The starting design is a 122-residue nanobody sitting against a helix and the following loop of its target, the HPr-rel-A system PqqD family peptide chaperone from Nitrosomonas sp. Every structure and binding effect described here is computed, with nothing measured.

Target sequence: MVEGFYPTQAHYSSFVEECWKTLNYGSLIIEEWDGEFTVFQPDAGKTHYLNEMSVQILIYIENNAPAALSTADICDYLVKKFQLQTDTAFPKQINKTLRRFDELGLVKQIS

Starting nanobody: DVQLVESGGGSVQAGGSLRLSCAASGRTSSLLPMAWFRQAPGKEREFVVAIVLASGRASYADSVKGRFTISVDNAKDTVYLQMNSLKPEDTAVYYCAAKQPSYYLRRSQFYWGLGTQVTVSS

The two are predicted to dock like this:
């Protein structure tokens, strides 16, 4: 957790320690057009339309495999990468995205 | 572009300890995870532990959890594997691995060291 982005009293809820791993092992095919993205899962035959932040979550998880990432790890990465000023709702929004990815078979929660 | 050199392997009796080192050199500033894998004779290479370099978060295989600890010296681009309470089934060649990120995920692959032998006798 980087100092200066989170007040010492601002605690993530327990869901920020939930950990996630890739289910696609480098097989995703990502194409960009004007800041919008398509993500194709060859094994599932599915195409997903995602914004840049969502795609960067998938790329970060994939590039850190086989290490699992917590929601907090992913939030810290996104804050730094996009130079965000965030509020206390941001980790919940990212966790919702991760749960949706789990439902879609893009990632798996492991803890 | 990245070279990984393991050291610290050897022979110990069951219940003993060893400490492995993996020094990374070359274009190391963008590496995301570092990991240890192992391969016993006649078996497939298996995951042991990985660490996210940005956060220090470690992920252990169930078979080593509580006995092995990974750590990082970022100043030296080196990871360590402390192996305690060693068992004969821990006998294997231990390989260090590191991954450089890529937007083209098919090109995101591990760099591997040459491995270091760990032998645990009963």
């Amino acid at each position: 957790m980087v100092e200066g982005f989170y007040p010492t009293q601002a605690h993530y809820s327990s869901f920020v320690e939930e950990c996630w791993k890739t289910l696609n092992y480098g097989s995703l095919i990502i194409e960009e057009w004007d800041g919008e993205f398509t993500v194709f899962q060859p094994d599932a035959g599915k195409t997903h339309y995602l914004n840049e932040m969502s795609v960067q979550i998938l790329i970060y998880i994939e590039n850190n495999a086989p290490a699992a990432l917590s929601t907090a790890d992913i939030c810290d990465y996104l804050v730094k990468k996009f130079q965000l000023q965030t509020d206390t709702a941001f980790p919940k929004q990212i966790n919702k995205t991760l749960r949706r990815f789990d439902e879609l078979g893009l990632v798996k929660q492991i803890s | 572009d990245v070279q990984l050199v393991e050291s610290g392997g050897g022979s110990v009796q069951a219940g003993g300890s060893l400490r492995l080192s993996c020094a990374a050199s070359g274009r190391t500033s963008s590496l995301l995870p570092m990991a240890w894998f192992r391969q016993a004779p006649g078996k497939e290479r298996e995951f042991v532990v990985a660490i996210v370099l940005a956060s220090g978060r470690a992920s252990y295989a169930d078979s080593v959890k509580g006995r092995f600890t990974i750590s990082v010296d970022n100043a030296k681009d080196t990871v360590y594997l402390q192996m305690n309470s060693l068992k004969p089934e821990d006998t294997a060649v231990y390989y260090c691995a590191a991954k450089q990120p890529s937007y083209y995920l098919r090109r995101s692959q591990f760099y591997w060291g040459l491995g270091t032998q760990v032998t645990v006798s009963s």

Numbering runs sequentially along each chain, without an antibody scheme. The nanobody's CDR1 and CDR3 meet the target helix around Y60 to N64, while CDR2 follows the target loop from P66 to S70 and reaches D73. Framework residue F47 also rests on target P66. Swaps are always in the nanobody, and each variant is compared with the reference, the best design up to that point.

## Variant 1: positions 59, 105 and 110

The swaps are S to A at position 59, L to F at 105 and F to Y at 110. S59 hydrogen-bonds to the backbone of target A68, L105 lies against target G26, L28, I59 and E62, and F110 rests on target P66.

This variant is expected to be a much weaker binder, and it has no reliable pose. Losing the serine hydroxyl or crowding the leucine's site could be responsible, but the effects cannot be separated.

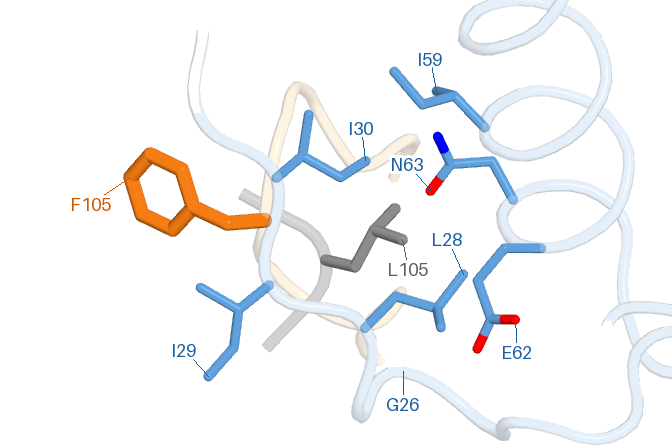
L to F at position 105, overlaid on the earlier pose near target G26, L28, I59 and E62, with the old side chain gray, the new one orange and target residues blue. These views use one predicted model apiece and draw its polar contacts as dashes; only those that persist from model to model count as bonds in the text.

## Variant 2: positions 55, 102 and 106

Here S goes to G at position 55, S to Y at 102 and R to L at 106. S55 and R106 only graze target D73 and G26 respectively, while the backbone of S102 hydrogen-bonds to target N63.

A much weaker binder is expected. Its placement is too uncertain to read contacts from, though a bulky tyrosine may fit poorly beside the helix.

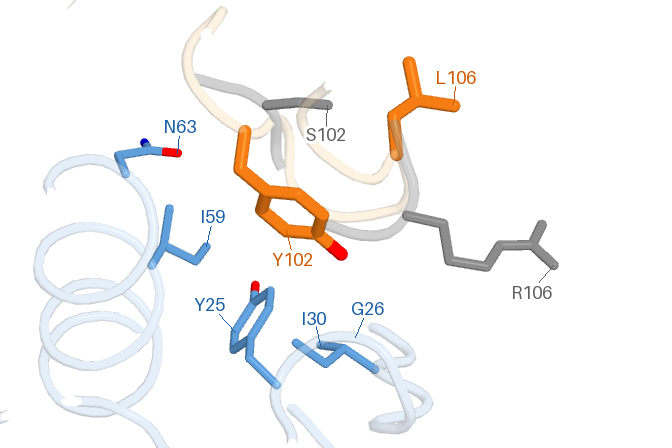
S to Y at position 102 and R to L at 106, with target Y25, G26 and N63.

## Variant 3: positions 32, 33 and 57

This one combines L to N at position 32, P to T at 33 and R to Y at 57. L32 covers target Y60, N63 and N64, and P33 also touches N64. R57 forms salt bridges with target E17 and D73 and a hydrogen bond with S70.

The result is expected to be a much weaker binder, with no dependable binding mode. Giving up both a hydrophobic contact and a charge pair plausibly costs too much.

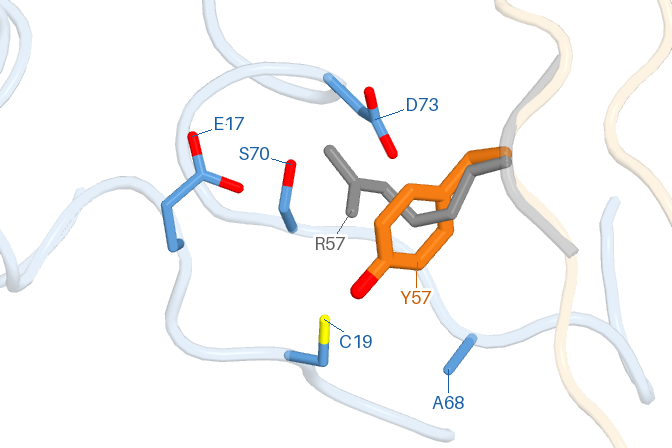
R to Y at position 57, overlaid on the earlier pose near target E17, S70 and D73.

## Variant 4: positions 101 and 107

CDR3 takes P to E at position 101 and R to P at 107. P101 sits against target N63, and R107 has no consistent partner.

The variant is expected to be a stronger binder and becomes the reference. E101 forms a salt bridge with target K81, and P107 settles on target Y25. Nearby, L105 trades target I59 for target F37, Y103 leaves target I59, and S102 and S108 rearrange their hydrogen bonds to target N63. The charge pair, the proline against an aromatic ring or a reshaped loop could each contribute.

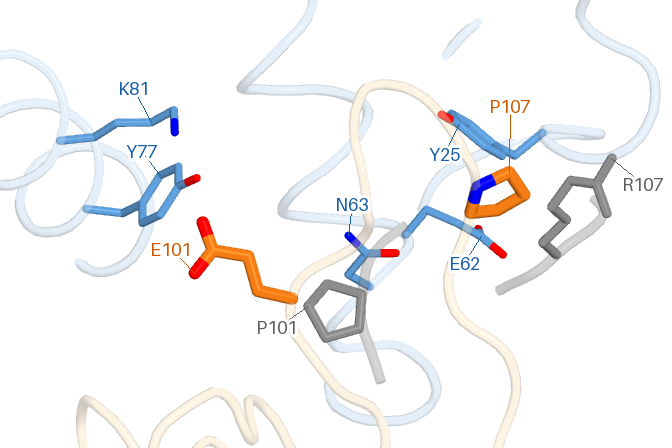
P to E at position 101 and R to P at 107, with target Y25, N63 and K81.

## Variant 5: positions 32 and 102

L to N at position 32 is paired with S to R at 102. In the reference, L32 lies on target Y60 and N63, and S102 hydrogen-bonds to that same asparagine.

Together they give what is expected to be a much weaker binder, without a trustworthy pose. Both swaps affect residues around target N63, so either could unsettle that patch.

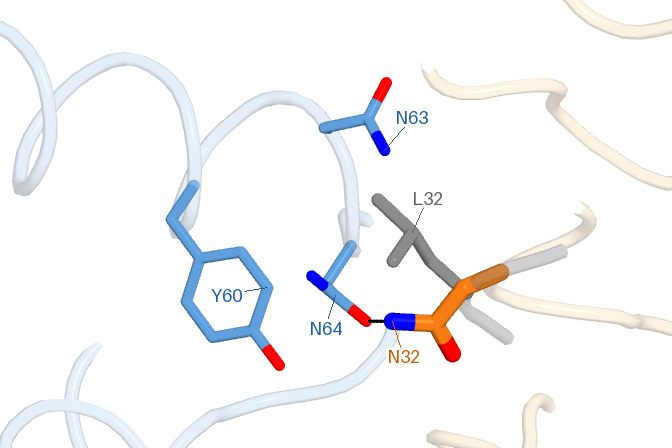
L to N at position 32, with target Y60, N63 and N64.

## Variant 6: positions 59 and 102

The swaps are S to F at position 59 and S to F at 102. These serines hydrogen-bond to the target's A68 backbone and N63, respectively.

This design is expected to be a weaker binder. F59 reaches target I110, but F102 finds no lasting contact and K99 stops packing against target N63. One new hydrophobic contact apparently fails to repay two hydrogen bonds.

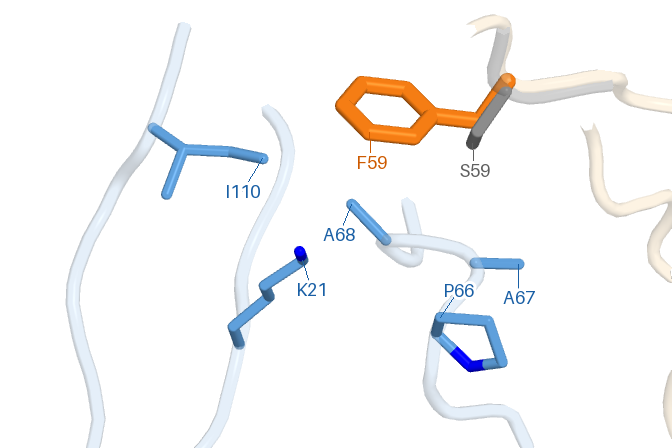
S to F at position 59, with target A67, A68 and I110.

## Variant 7: positions 55 and 110

Next come S to V at position 55 and F to L at 110. S55 now hydrogen-bonds to target D73, and F110 lies on target P66.

The expectation is a weaker binder. V55 and L110 only brush those partners. V52 and K99 gain some packing, but R57 loses its salt bridge to target E17, and CDR3 loses contacts with target N63. Valine cannot donate a side-chain hydrogen bond and leucine lacks a flat ring, so either could matter.

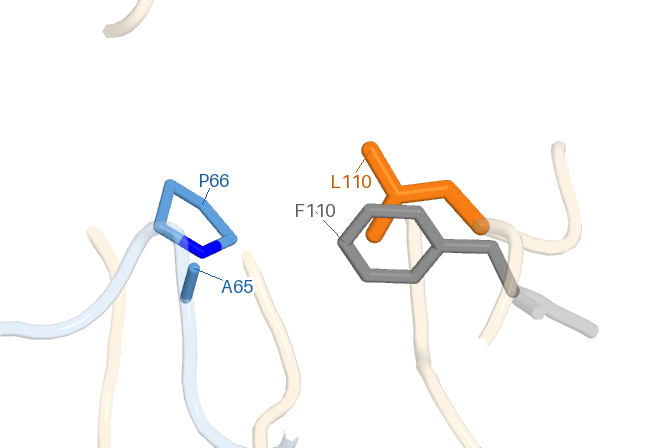
F to L at position 110, with target A65 and P66.

## Variant 8: position 32

The only swap is L to K at position 32, where leucine covers target Y60 and N63.

That alone is expected to make a much weaker binder. K32 makes only glancing contact with target N63 and N64, and the S108 backbone loses its hydrogen bond to N63. This site seems to favor compact hydrophobic packing, which also fits both variants carrying asparagine here.

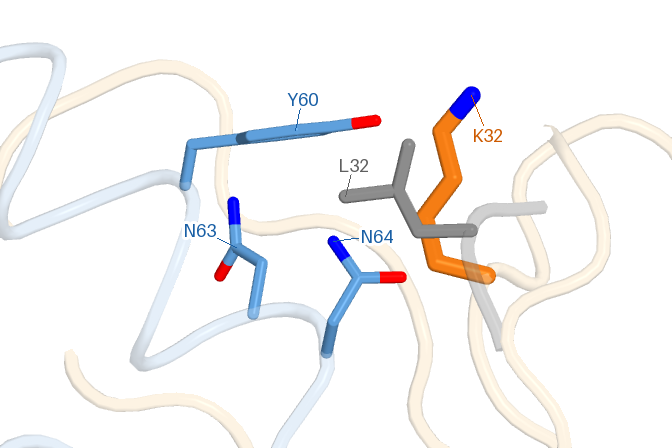
L to K at position 32, with target Y60, N63 and N64.

## Variant 9: positions 52 and 101

V to Y at position 52 comes with E to I at 101. V52 touches target L69, and E101 pairs with target K81.

The variant is expected to be a much weaker binder, and no convincing pose emerges. Tyrosine may be too large against the target loop, and isoleucine cannot keep the salt bridge.

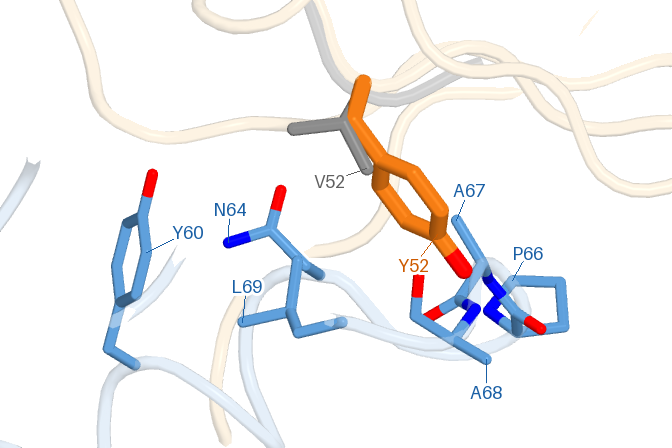
V to Y at position 52, overlaid on the earlier pose near target N64, A67 and L69.

## Variant 10: positions 33, 50 and 57

The swaps are P to S at position 33, A to V at 50 and R to H at 57. P33 touches target N64, A50 sits against target P66 and A67, and R57 engages target E17, S70 and D73.

Expect a much weaker binder, whose position on the target is unresolved. Histidine is shorter than arginine and mostly neutral, and valine may crowd the loop, but neither is tested alone.

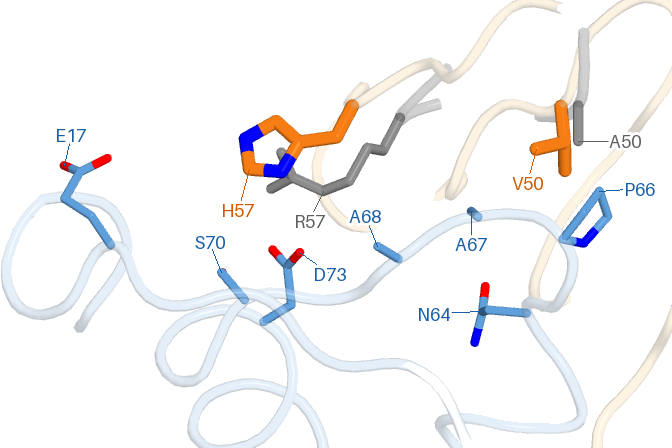
R to H at position 57 and A to V at 50, with target E17, P66, A67 and D73.

## Variant 11: position 59

S to Y at position 59 replaces the serine that hydrogen-bonds to the backbone of target A68.

This is expected to be a weaker binder. Y59 lies against target A67 and A68 without that bond, and R57 loses its hydrogen bond to target S70. Together with the alanine and phenylalanine variants, this suggests that a small side chain placing a hydroxyl near the backbone suits the site.

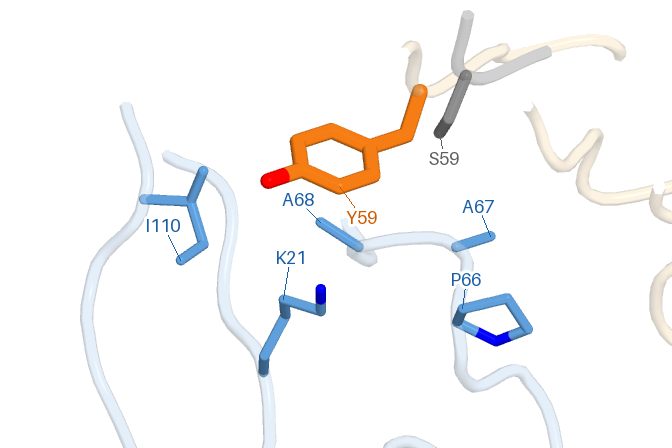
S to Y at position 59, with target P66, A67 and A68.

## Variant 12: position 100

The swap is Q to G at position 100, where glutamine only skims target N63.

The design is expected to be a stronger binder, so it takes over as the reference. G100 is just as marginal a contact, which leaves the gain unexplained by the interface. Glycine may let CDR3 adopt a more comfortable backbone shape.

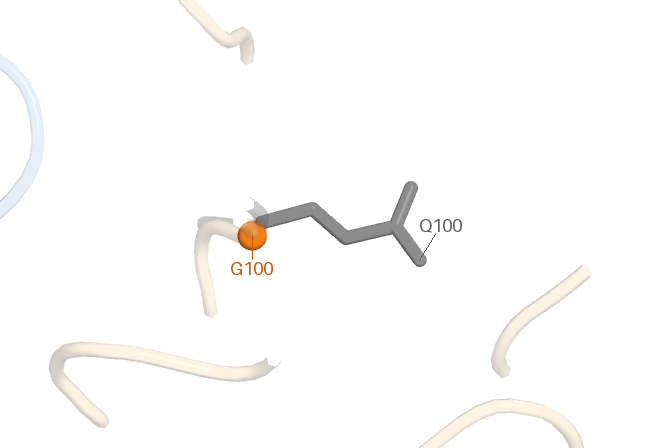
Q to G at position 100, with no target residue close enough to draw.

## Variant 13: positions 57 and 108

Here R goes to T at position 57 and S to F at 108. R57 currently contacts the target's V16 backbone, C19 and S70, and salt-bridges to D73. S108 hydrogen-bonds to target N63 through both backbone and side chain.

A weaker binder is expected. T57 manages only a hydrogen bond to target D73, and F108 lies against target Y25 and E62. L105 shifts its contacts, and L32 leaves target Y60. The new packing probably cannot replace two sets of polar interactions.

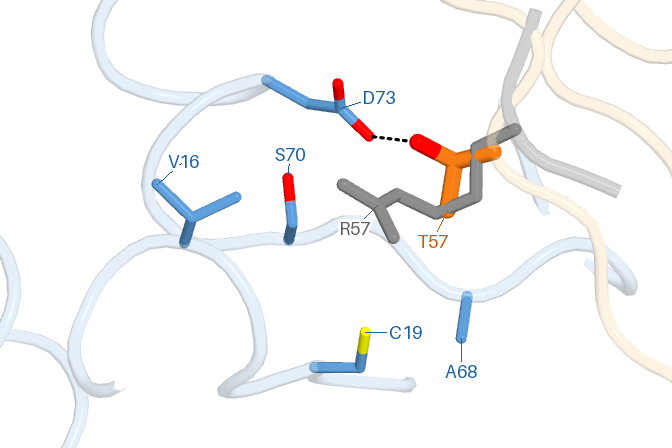
R to T at position 57, with target V16, C19, S70 and D73.

## Variant 14: position 110

F to I at position 110 changes the residue resting on target P66.

The outcome is expected to be a weaker binder. I110 holds no consistent contact, P107 leaves target Y25, and the S108 backbone bond to target N63 disappears. As with leucine, hydrophobicity alone seems insufficient. Phenylalanine's ring probably covers the proline better and supports the neighboring loop.

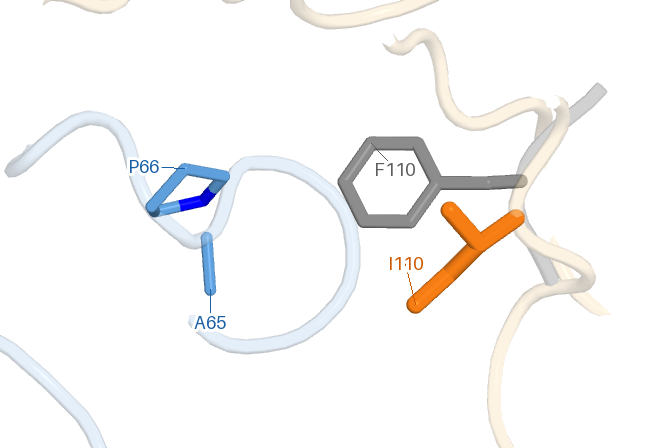
F to I at position 110, with target A65 and P66.

## Variant 15: positions 32, 51 and 57

This variant has L to F at position 32, I to G at 51 and R to K at 57. L32 contacts target Y60 and N63, I51 hardly reaches target A67, and R57 spans target V16, C19, S70 and D73.

It is expected to be a much weaker binder and has no credible pose. Phenylalanine may crowd the helix, glycine may loosen the nanobody's fold, and lysine offers fewer hydrogen bonds than arginine.

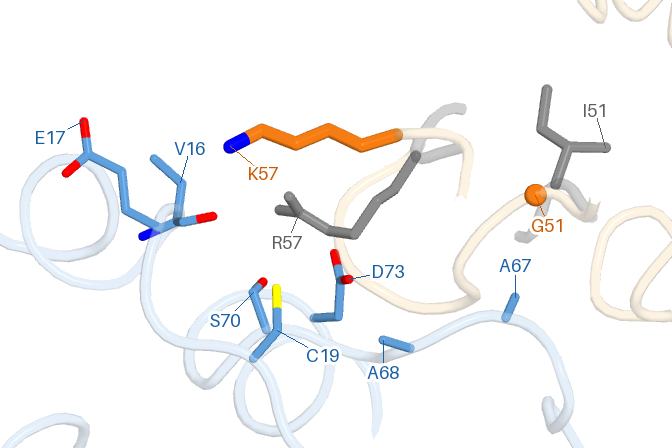
R to K at position 57 and I to G at 51, overlaid on the earlier pose near target V16, A67, S70 and D73.

## Variant 16: positions 33, 99 and 109

The swaps are P to V at position 33, K to R at 99 and Q to E at 109. P33 touches target N64, and Q109 has no regular partner. K99 lies against target N63 and hydrogen-bonds to the backbone of target E62 and A65.

This combination is expected to be a stronger binder and is the new reference. R99 keeps the lysine's contacts and adds a salt bridge to target E62. V33 stays on target N64, while E109 remains unengaged. A35 gains target P66, and L105 gains target V55 and I59. The salt bridge is an attractive explanation, but no swap is isolated.

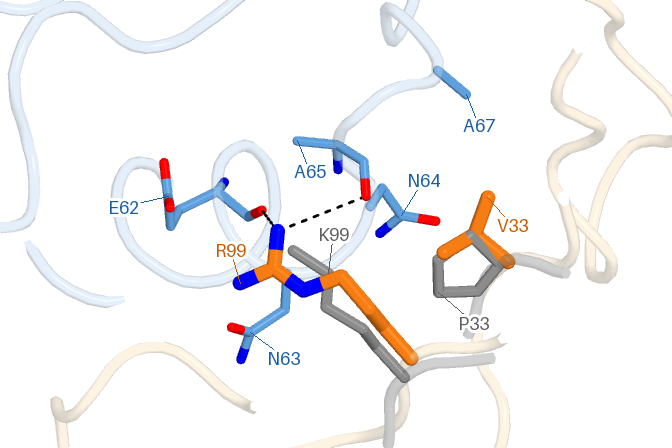
K to R at position 99 and P to V at 33, with target E62, N63, N64 and A65.

## Variant 17: position 33

V to I at position 33 adds one carbon to the side chain touching target N64.

The variant is expected to be a much weaker binder. I33 keeps that contact, L32 also reaches target N64, and the G100 backbone bonds to target N63. However, A35 loses target P66, S102 its bond to target N63, and L105 target V55. The space is probably tight enough that extra bulk displaces the neighbors.

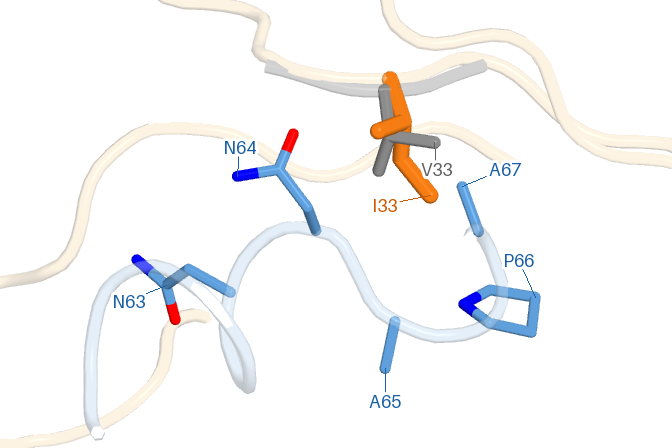
V to I at position 33, with target N63, N64 and P66.

## Variant 18: positions 33 and 100

V to P at position 33 and G to Q at 100 restore two starting residues. V33 sits on target N64, and G100 grazes target N63.

The pair is expected to yield a weaker binder. P33 and Q100 keep those contacts, and E101 and P107 gain target Y77 and G26 respectively. Yet nanobody A35 and F37 leave target P66, and R99 loses its salt bridge to target E62. That bridge may therefore depend on how the surrounding loops sit.

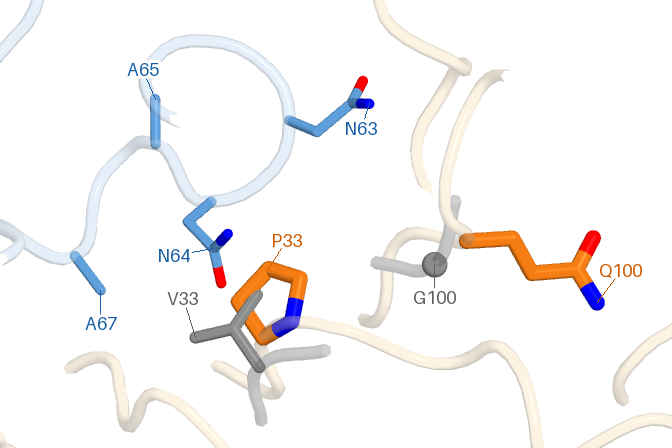
V to P at position 33 and G to Q at 100, with target N63, N64 and A65.

## What the target favors

The best design is variant 16, which is expected to be a much stronger binder than the start and has a confidently predicted interface. It carries V33, R99, G100, E101, P107 and E109.

Final nanobody: DVQLVESGGGSVQAGGSLRLSCAASGRTSSLLVMAWFRQAPGKEREFVVAIVLASGRASYADSVKGRFTISVDNAKDTVYLQMNSLKPEDTAVYYCAARGESYYLRPSEFYWGLGTQVTVSS

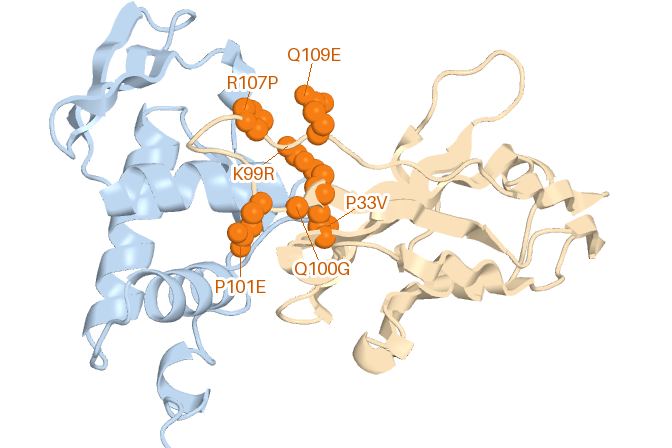
The final complex, with the target pale blue, the nanobody pale orange and side chains that differ from the start as orange spheres.

Along the target helix, the predictions favor leucine at nanobody position 32 against target Y60, and a valine-sized residue at 33 against target N64. Arginine at 99 pairs with target E62, while serines at 102 and 108 hydrogen-bond to target N63. Glycine is preferred at 100, perhaps for loop shape. L105 covers target F37, V55 and I59, and P107 meets target Y25. The E101 salt bridge to target K81 is absent from the final interface, so its importance is uncertain.

On the target loop, the predictions favor surrounding P66 with nanobody A35, F37, F47, A50 and F110, with V52 against target L69. Serine at 59 bonds to the target's A68 backbone, and S55 and R57 engage target D73.

The clearest things to avoid, as predicted from single swaps, are lysine at 32, isoleucine at 33 or 110, and tyrosine at 59. Replacing R57 or S102 also always gives a weaker predicted binder, though only in combination with other swaps. Overall, the predictions favor close fit and preserved hydrogen bonds over added bulk.